# A helical minibinder for a WXG100 family protein

The starting design is a 91-residue minibinder that lays two helices along its largely helical target, a WXG100 family type VII secretion target from an unclassified Micromonospora. Every structure and binding outcome described here is computed rather than measured.

Target sequence: MSEITSADVPGVRAMADRLGASGDRLGEAFTALQRDLDAVYGCWGDDASGKSFANNYVGPAEQQIADIGTTVETLVGVADNLRLIADAFQQLDAQGGGTLELQSE

Starting design: SRRRRRLPRVDRRELRRLRRRGIEELVRAAIRAIRRILRLVRDAADELRDDDEDDAALEQLESLADRLEEFADRMPHLIPAFFDADDEDDD

Folding the sequences together gives this model.
């Protein structure tokens, strides 16, 4: 993680928004993929030839589907973390910012 | 819905033809959707790399992109290997 100063807060928020949008688009494409594959699930039939195709397809396809879903969650999580970081720096600025003076007393 | 008609033997040629078309449609749809997802994954990786990277998330995205590309490359090969040995059947 790069160091972030209060001058970078808008940049961090913009990055969080872009990554969040990327996660949303990936999630929509993921849903469409699942729907498209479900529509033709089982097209291979139940005989020996169909089971042979399914054995080479179903496991790997389910693994890719699971990995895409996990990746959507990762992108959303990174975007959320960046927003928390930006909020924390903004709070420091609102509390009198970098002038946390040493004068005290 | 009607379904379940288990095959009579006299329809084996037509059944194989219908199954091949269904498998081709599945493979084509999967490749198209996977390539769209692959582009989105690569775009997200570029965003992490350019702005402020999370090394674990970046590695996850790059690894997924490689696996998705390999999976998409392998999908067409499932069709020929499945039907080539038995395309002539005189039942």
């Amino acid at each position: 993680m790069s160091e972030i100063t209060s001058a970078d807060v808008p940049g961090v928020r913009a990055m969080a928004d872009r990554l969040g949008a990327s996660g949303d688009r990936l999630g929509e494409a993921f849903t469409a993929l699942q729907r498209d594959l479900d529509a033709v699930y089982g097209c291979w039939g139940d005989d020996a030839s169909g089971k042979s195709f399914a054995n080479n397809y179903v496991g790997p396809a389910e693994q890719q589907i699971a990995d895409i879903g996990t990746t959507v969650e990762t992108l959303v999580g990174v975007a959320d973390n960046l927003r928390l970081i930006a909020d924390a720096f903004q709070q420091l600025d609102a509390q009198g910012g970098g002038t946390l003076e040493l004068q005290s007393e | 819905s009607r379904r379940r008609r288990r095959l009579p033997r006299v329809d084996r040629r037509e059944l194989r033809r219908l199954r091949r078309r269904g498998i081709e449609e599945l493979v084509r749809a999967a490749i198209r959707a996977i390539r769209r997802i692959l582009r989105l994954v690569r775009d997200a990786a570029d965003e992490l790399r350019d702005d402020d990277e999370d090394d674990a998330a970046l590695e996850q995205l790059e690894s997924l992109a490689d696996r998705l590309e390999e999976f998409a490359d392998r999908m067409p090969h499932l069709i020929p290997a499945f039907f080539d040995a038995d395309d002539e059947d005189d039942d």

The binder's first helix runs from R19, beside the target loop containing W44 and D47, to D51, beside target M15 and R18. The second helix returns from Q60, near target T74, to F82, near target F53. Much of the interface is nonpolar, with salt bridges to target R18, D47 and D67.

Each design is made from and compared with the current lead, which is initially the starting design. Swaps always name binder residues.

## 1. R19E

With R19E, the design ranks far worse. Binder R19 forms a salt bridge with D47 in the target loop, and glutamate would plausibly turn that attraction into repulsion. This remains an inference, because the variant cannot be placed reliably on the target.

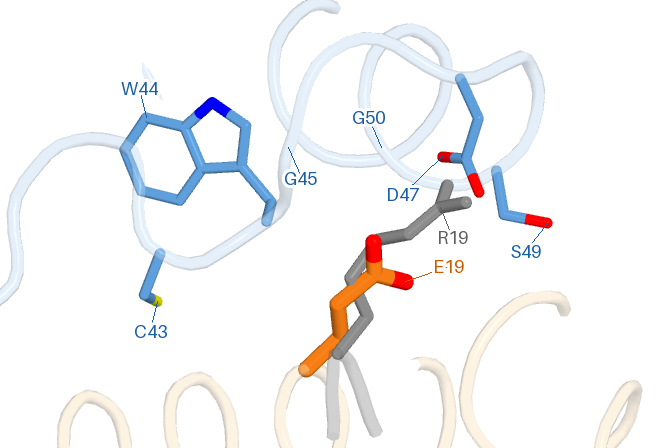
R19E beside target W44, G45 and D47, with the old side chain gray, the new one orange and target residues blue. Throughout, dashed lines are the polar contacts of just the one model drawn; the discussion ignores those that don't recur across predictions.

## 2. R19F/F82L

Predicted affinity falls sharply with R19F/F82L. Phenylalanine cannot reproduce the salt bridge to target D47, while leucine removes a second-helix ring that rests against target S49, G50 and F53. Either loss could matter, and there is no dependable model of the new complex.

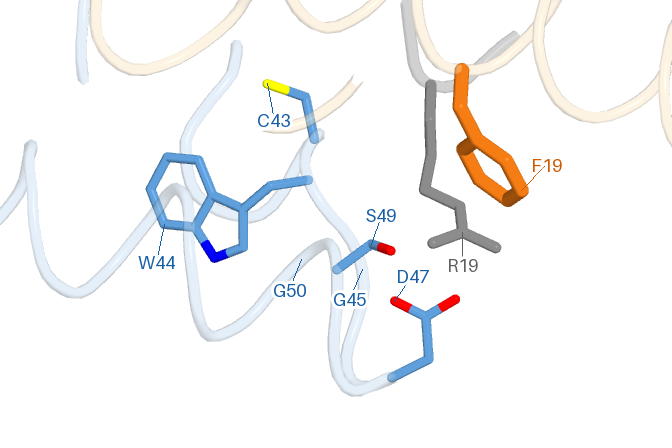
R19F near target W44 and D47, with the variant laid onto the earlier design's pose.

## 3. D52H/L78Q

D52H/L78Q is predicted to weaken binding greatly. Binder D52 sits in a loop without a consistent target partner, whereas L78, on the second helix, nestles against target F53, N56 and Y57. A polar amide may suit this aromatic patch poorly, but the swaps are not separated and the new pose is uncertain.

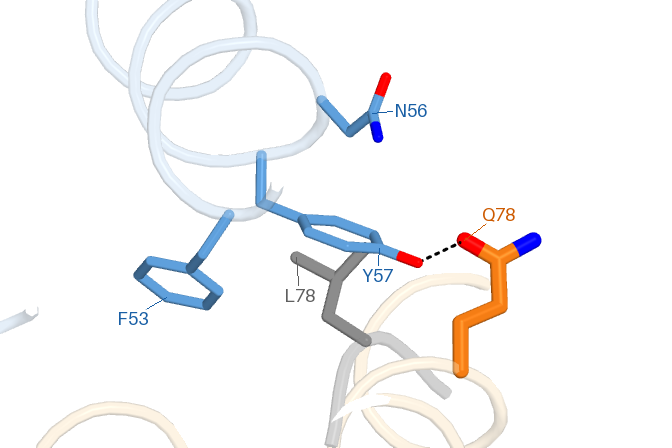
L78Q beside target F53, N56 and Y57.

## 4. Q60R/R67K

The second-helix pair Q60R/R67K ranks far worse. Binder Q60 hydrogen-bonds to target T71 and T74; arginine keeps the bond to T74 but loses T71. Lysine at binder position 67 preserves the salt bridge to target D67. The missing hydrogen bond is a possible cause, although neither swap is tested alone.

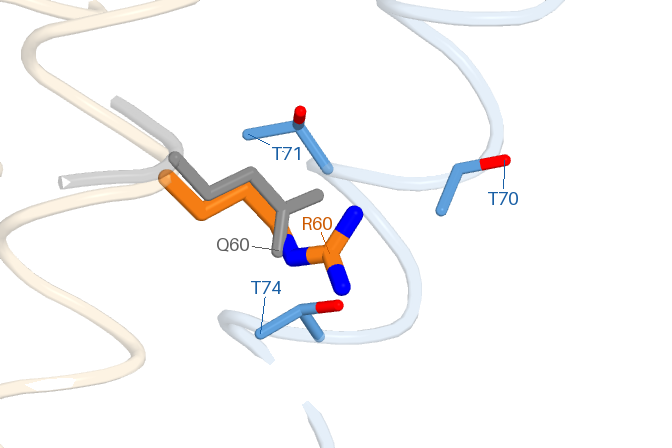
Q60R alongside target T70, T71 and T74.

## 5. D52Y/F71M

D52Y/F71M is predicted to be very harmful. The loop tyrosine gains contact with target M15 and L82. On the second helix, binder F71 lies across target Y57, P60, A61 and Q64, while methionine reaches only A61 and Q64. Binder L68 also loses target Q64. The cost could come from removing the ring at position 71 or from forcing a bulky residue into the loop.

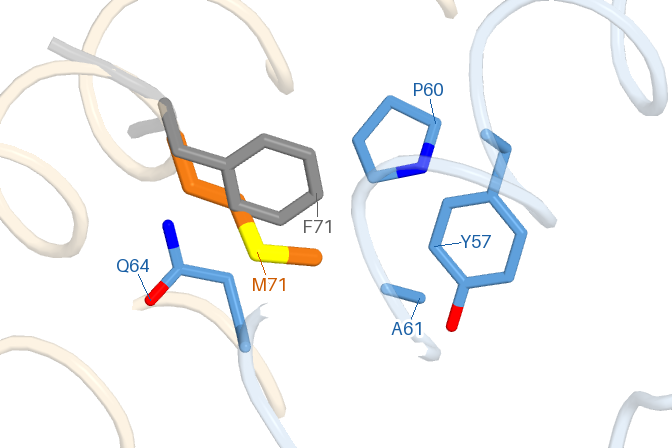
F71M against target Y57, P60, A61 and Q64.

## 6. F71W/E88A

Predicted affinity rises with F71W/E88A, and this design becomes the current lead. Tryptophan touches target A61 and Q64 but gives up Y57 and P60. Binder E25 gains target V40, and binder L68 loses target Q64. Position 88, late in the second helix, has no lasting target contact before or after.

Methionine at position 71 has the same partners as tryptophan, so those contacts do not explain the gain. The broad indole ring may cover them better, or removing the charge at position 88 may help indirectly. Both swaps are carried forward.

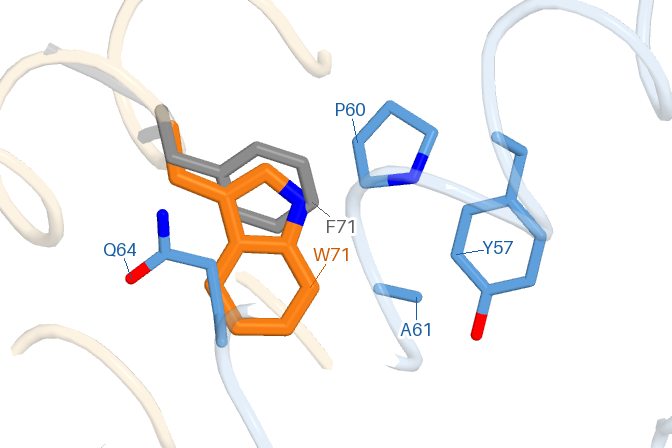
F71W against target Y57, P60, A61 and Q64.

## 7. E53A/L78H

E53A/L78H is predicted to be harmless, with no clear gain, so the current lead stays. Binder loop residue E53 leans on target M15 and L82, which alanine only grazes. Histidine at position 78 keeps target F53 and N56 but loses Y57; its flat ring may partly stand in for leucine. Elsewhere, binder L68 regains target Q64 and binder E25 leaves target V40.

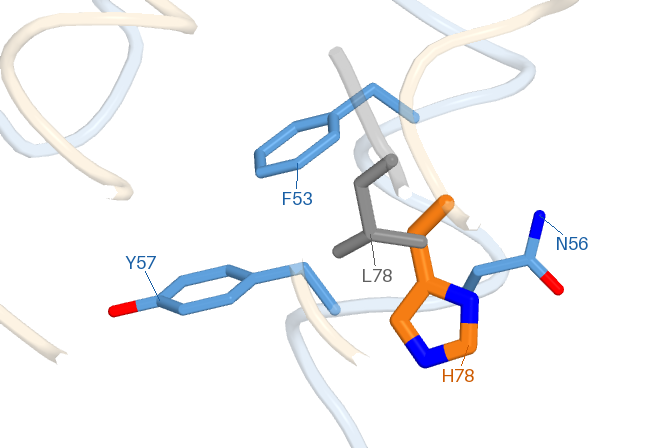
L78H beside target F53, N56 and Y57.

## 8. A44N

A44N alone makes predicted affinity fall steeply. This first-helix alanine sits against target L75. Asparagine still touches that leucine, but the pose shifts, and binder E25, L26 and V41 lose target V40, C43 and L26, respectively. The site probably has room for a methyl group but not a larger, polar amide, so a local misfit spreads along the helix.

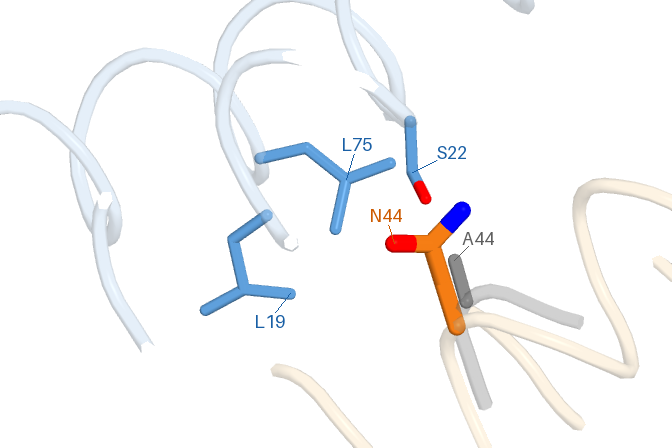
A44N among target L19, S22 and L75.

## 9. R36M/A57Q

The R36M/A57Q design ranks far worse. On the first helix, R36 rests on target A29, which methionine hardly reaches. On the second, glutamine makes fuller contact with target V78 than A57 does. Meanwhile, binder L61 loses target T71 and binder E25 loses target V40. These losses may outweigh the local gain, though neither swap can be singled out.

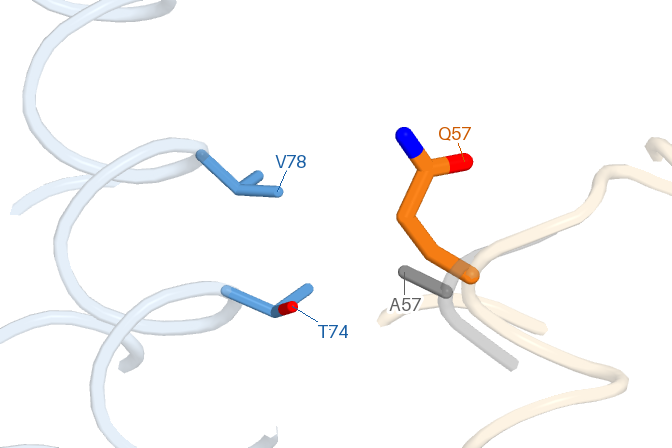
A57Q near target T74 and V78.

## 10. R19E/W71F

R19E/W71F is predicted to weaken binding substantially. Binder E19 touches target W44 and hydrogen-bonds to the backbone of target G50, but the salt bridge to target D47 gives way to neighbouring negative charges. Restoring binder F71 recovers target Y57 and P60, while undoing part of design 6. Since R19E is also very unfavorable alone, charge reversal is the likelier cause.

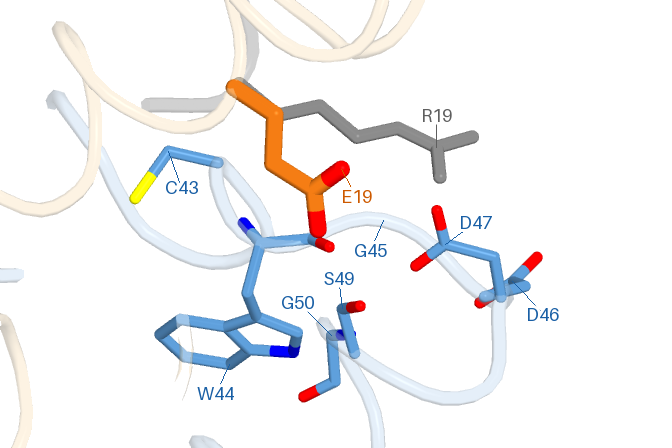
R19E beside target W44, D46, D47 and G50.

## 11. L64I

L64I ranks worse. Both side chains contact target D67, I68 and T71 from the second helix, but nearby binder L61 loses target T71. Isoleucine branches closer to the backbone and favors helices less than leucine does, which may disturb the local fit despite its identical size.

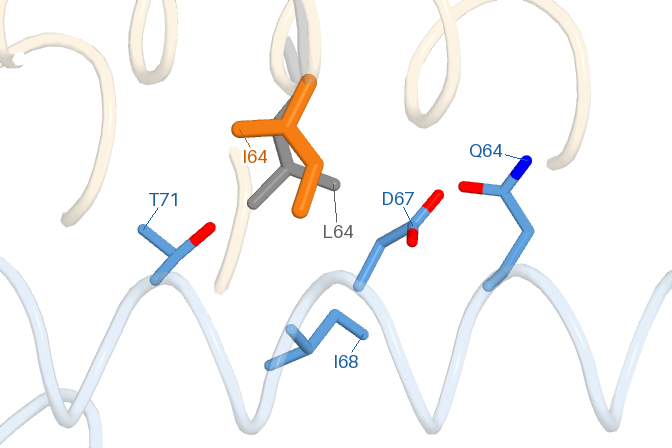
L64I facing target Q64, D67, I68 and T71.

## 12. A33D

A33D is predicted to strengthen binding and joins F71W/E88A in the current lead. This first-helix position touches target L33 before and after, and aspartate brings a negative charge close to target D36, normally a liability. Elsewhere, binder L26 gains target L37 while binder E25 loses target V40. Improved packing around binder L26 may contribute, but the aspartate's own contacts do not explain the result.

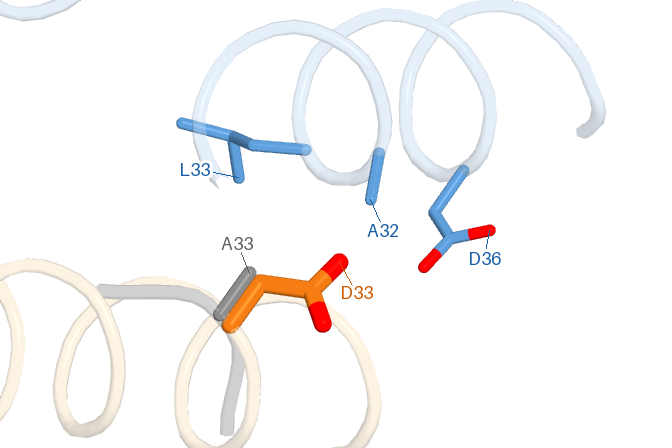
A33D next to target A32, L33 and D36.

## 13. L78E

Predicted affinity falls a long way with L78E. Leucine contacts target F53, N56 and Y57, whereas glutamate retains only Y57. Binder L26 also loses its contact with that tyrosine. A carboxylate is costly to remove from water, which probably makes it a poor cover for this aromatic surface.

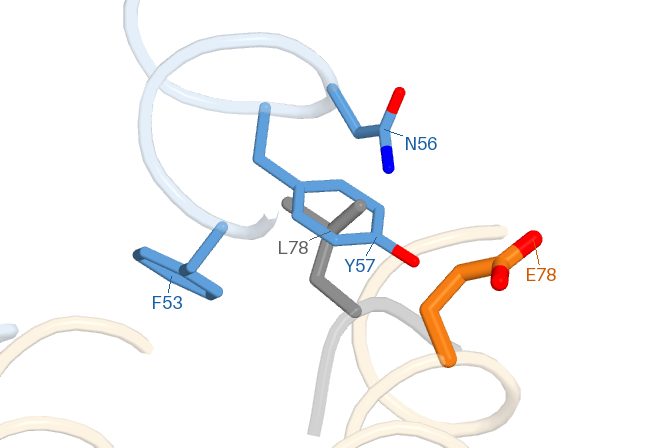
L78E beside target F53, N56 and Y57.

## 14. L48I/R67G

L48I/R67G ranks about level with the current lead and is not carried forward. Isoleucine, late in the first helix, keeps leucine's contact with target L19. Glycine gives up the salt bridge to target D67 and only brushes target Q64.

Binder E47 trades its salt bridge with target R18 for a hydrogen bond to target S22. Binder R19 gains a hydrogen bond to target S49, and binder W71 reaches target L33. The lost bridges may be dispensable, or the new contacts may compensate.

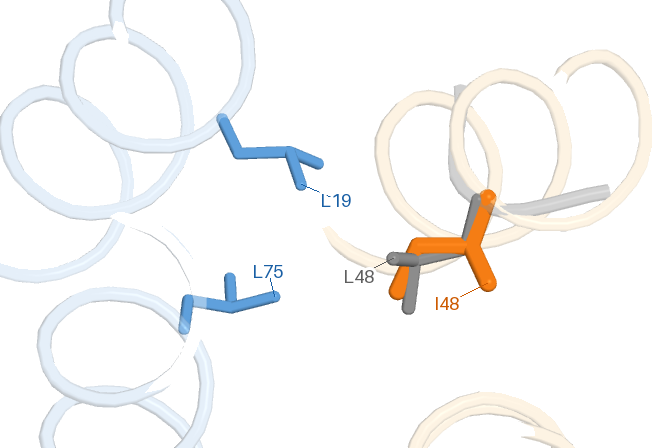
L48I near target L19 and L75.

## 15. R19K/L78Q

R19K/L78Q is predicted to be harmful. Lysine preserves arginine's salt bridge to target D47, along with its packing and backbone hydrogen bond at target W44, and adds a hydrogen bond to target S49. Glutamine, however, loses leucine's hold on target F53, N56 and Y57. The contacts point toward L78Q, consistent with design 3, though neither design isolates it.

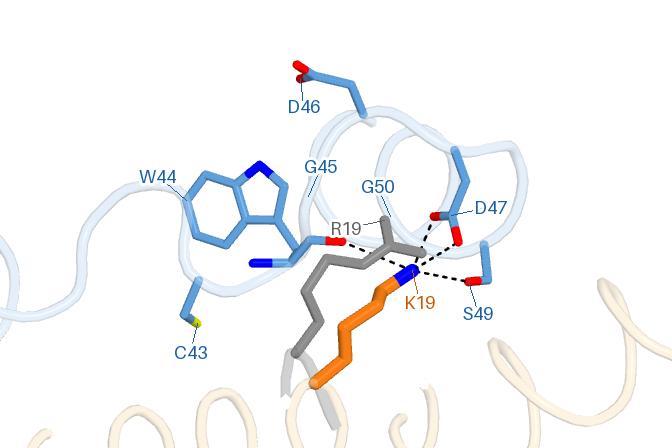
R19K beside target W44, D47 and S49.

## 16. H77R

H77R leaves predicted affinity essentially unchanged, and the current lead stays. Neither side chain engages the target consistently. Adjacent helix residues point in different directions, which probably explains how position 77 can tolerate this swap right beside the sensitive position 78.

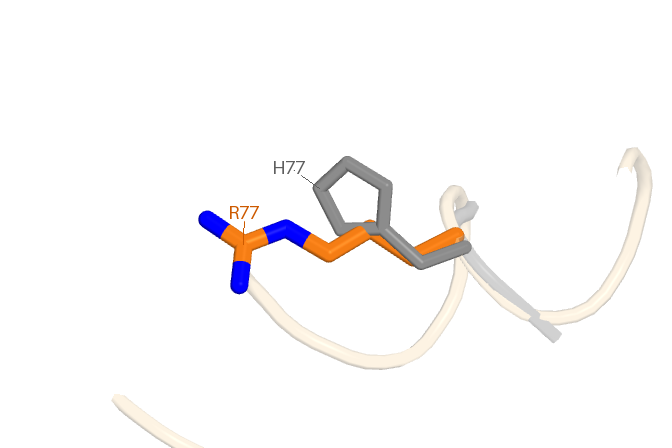
H77R, with no target residue close enough to be drawn.

## 17. L26T/M75F

With L26T/M75F, the design ranks far worse. Binder L26, on the first helix, fits among target L37, V40, C43, W44 and Y57; the smaller, more polar threonine keeps only V40. On the second helix, phenylalanine retains methionine's contact with target Y57. Binder I34 and W71 both gain target L33. Underfilling the hydrophobic site around binder position 26 is the likely cost, although M75F may contribute.

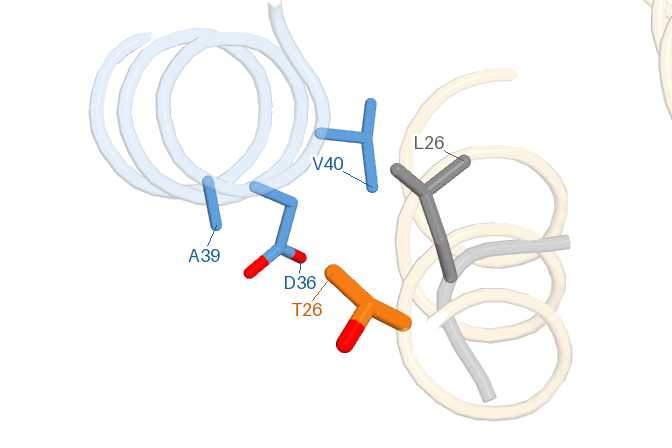
L26T near target D36, A39 and V40, with the old binder laid onto the new pose.

## What this target wants from a binder

The best design overall is design 12, carrying A33D/F71W/E88A. It ranks far better than the start, and its interface is predicted with confidence.

Final sequence: SRRRRRLPRVDRRELRRLRRRGIEELVRAAIRDIRRILRLVRDAADELRDDDEDDAALEQLESLADRLEEWADRMPHLIPAFFDADDADDD

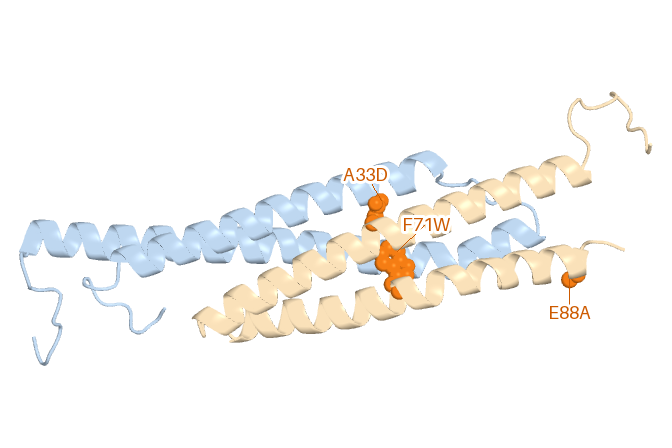
The whole final complex, with the target pale blue, the binder pale orange and side chains that differ from the start as orange spheres.

The predictions favor a long, closely fitted nonpolar face. Binder I23, L26, M75, L78 and F82 cover the region around target W44, F53 and Y57, while binder I37, L40, V41, A44, L48, L61, L64 and L68 follow the target helices. Single swaps support a small alanine at 44, leucine over isoleucine at 64, and leucine over glutamate at 78. Paired swaps suggest a large hydrophobic side chain at 26 and some tolerance for histidine at 78 and isoleucine at 48.

Among polar contacts, the predictions favor a positive charge at binder position 19, facing target D47, and more tentatively glutamine at 60, bridging target T71 and T74. The salt bridge from binder position 67 appears less essential. Binder W71 and A88 are favored as a pair, and D33 is favored for reasons the contacts leave unclear.

The changes to avoid, by these predictions, are a negative charge at binder position 19 or 78, a larger polar side chain at 44, and probably glutamine at 78 or a small polar residue at 26.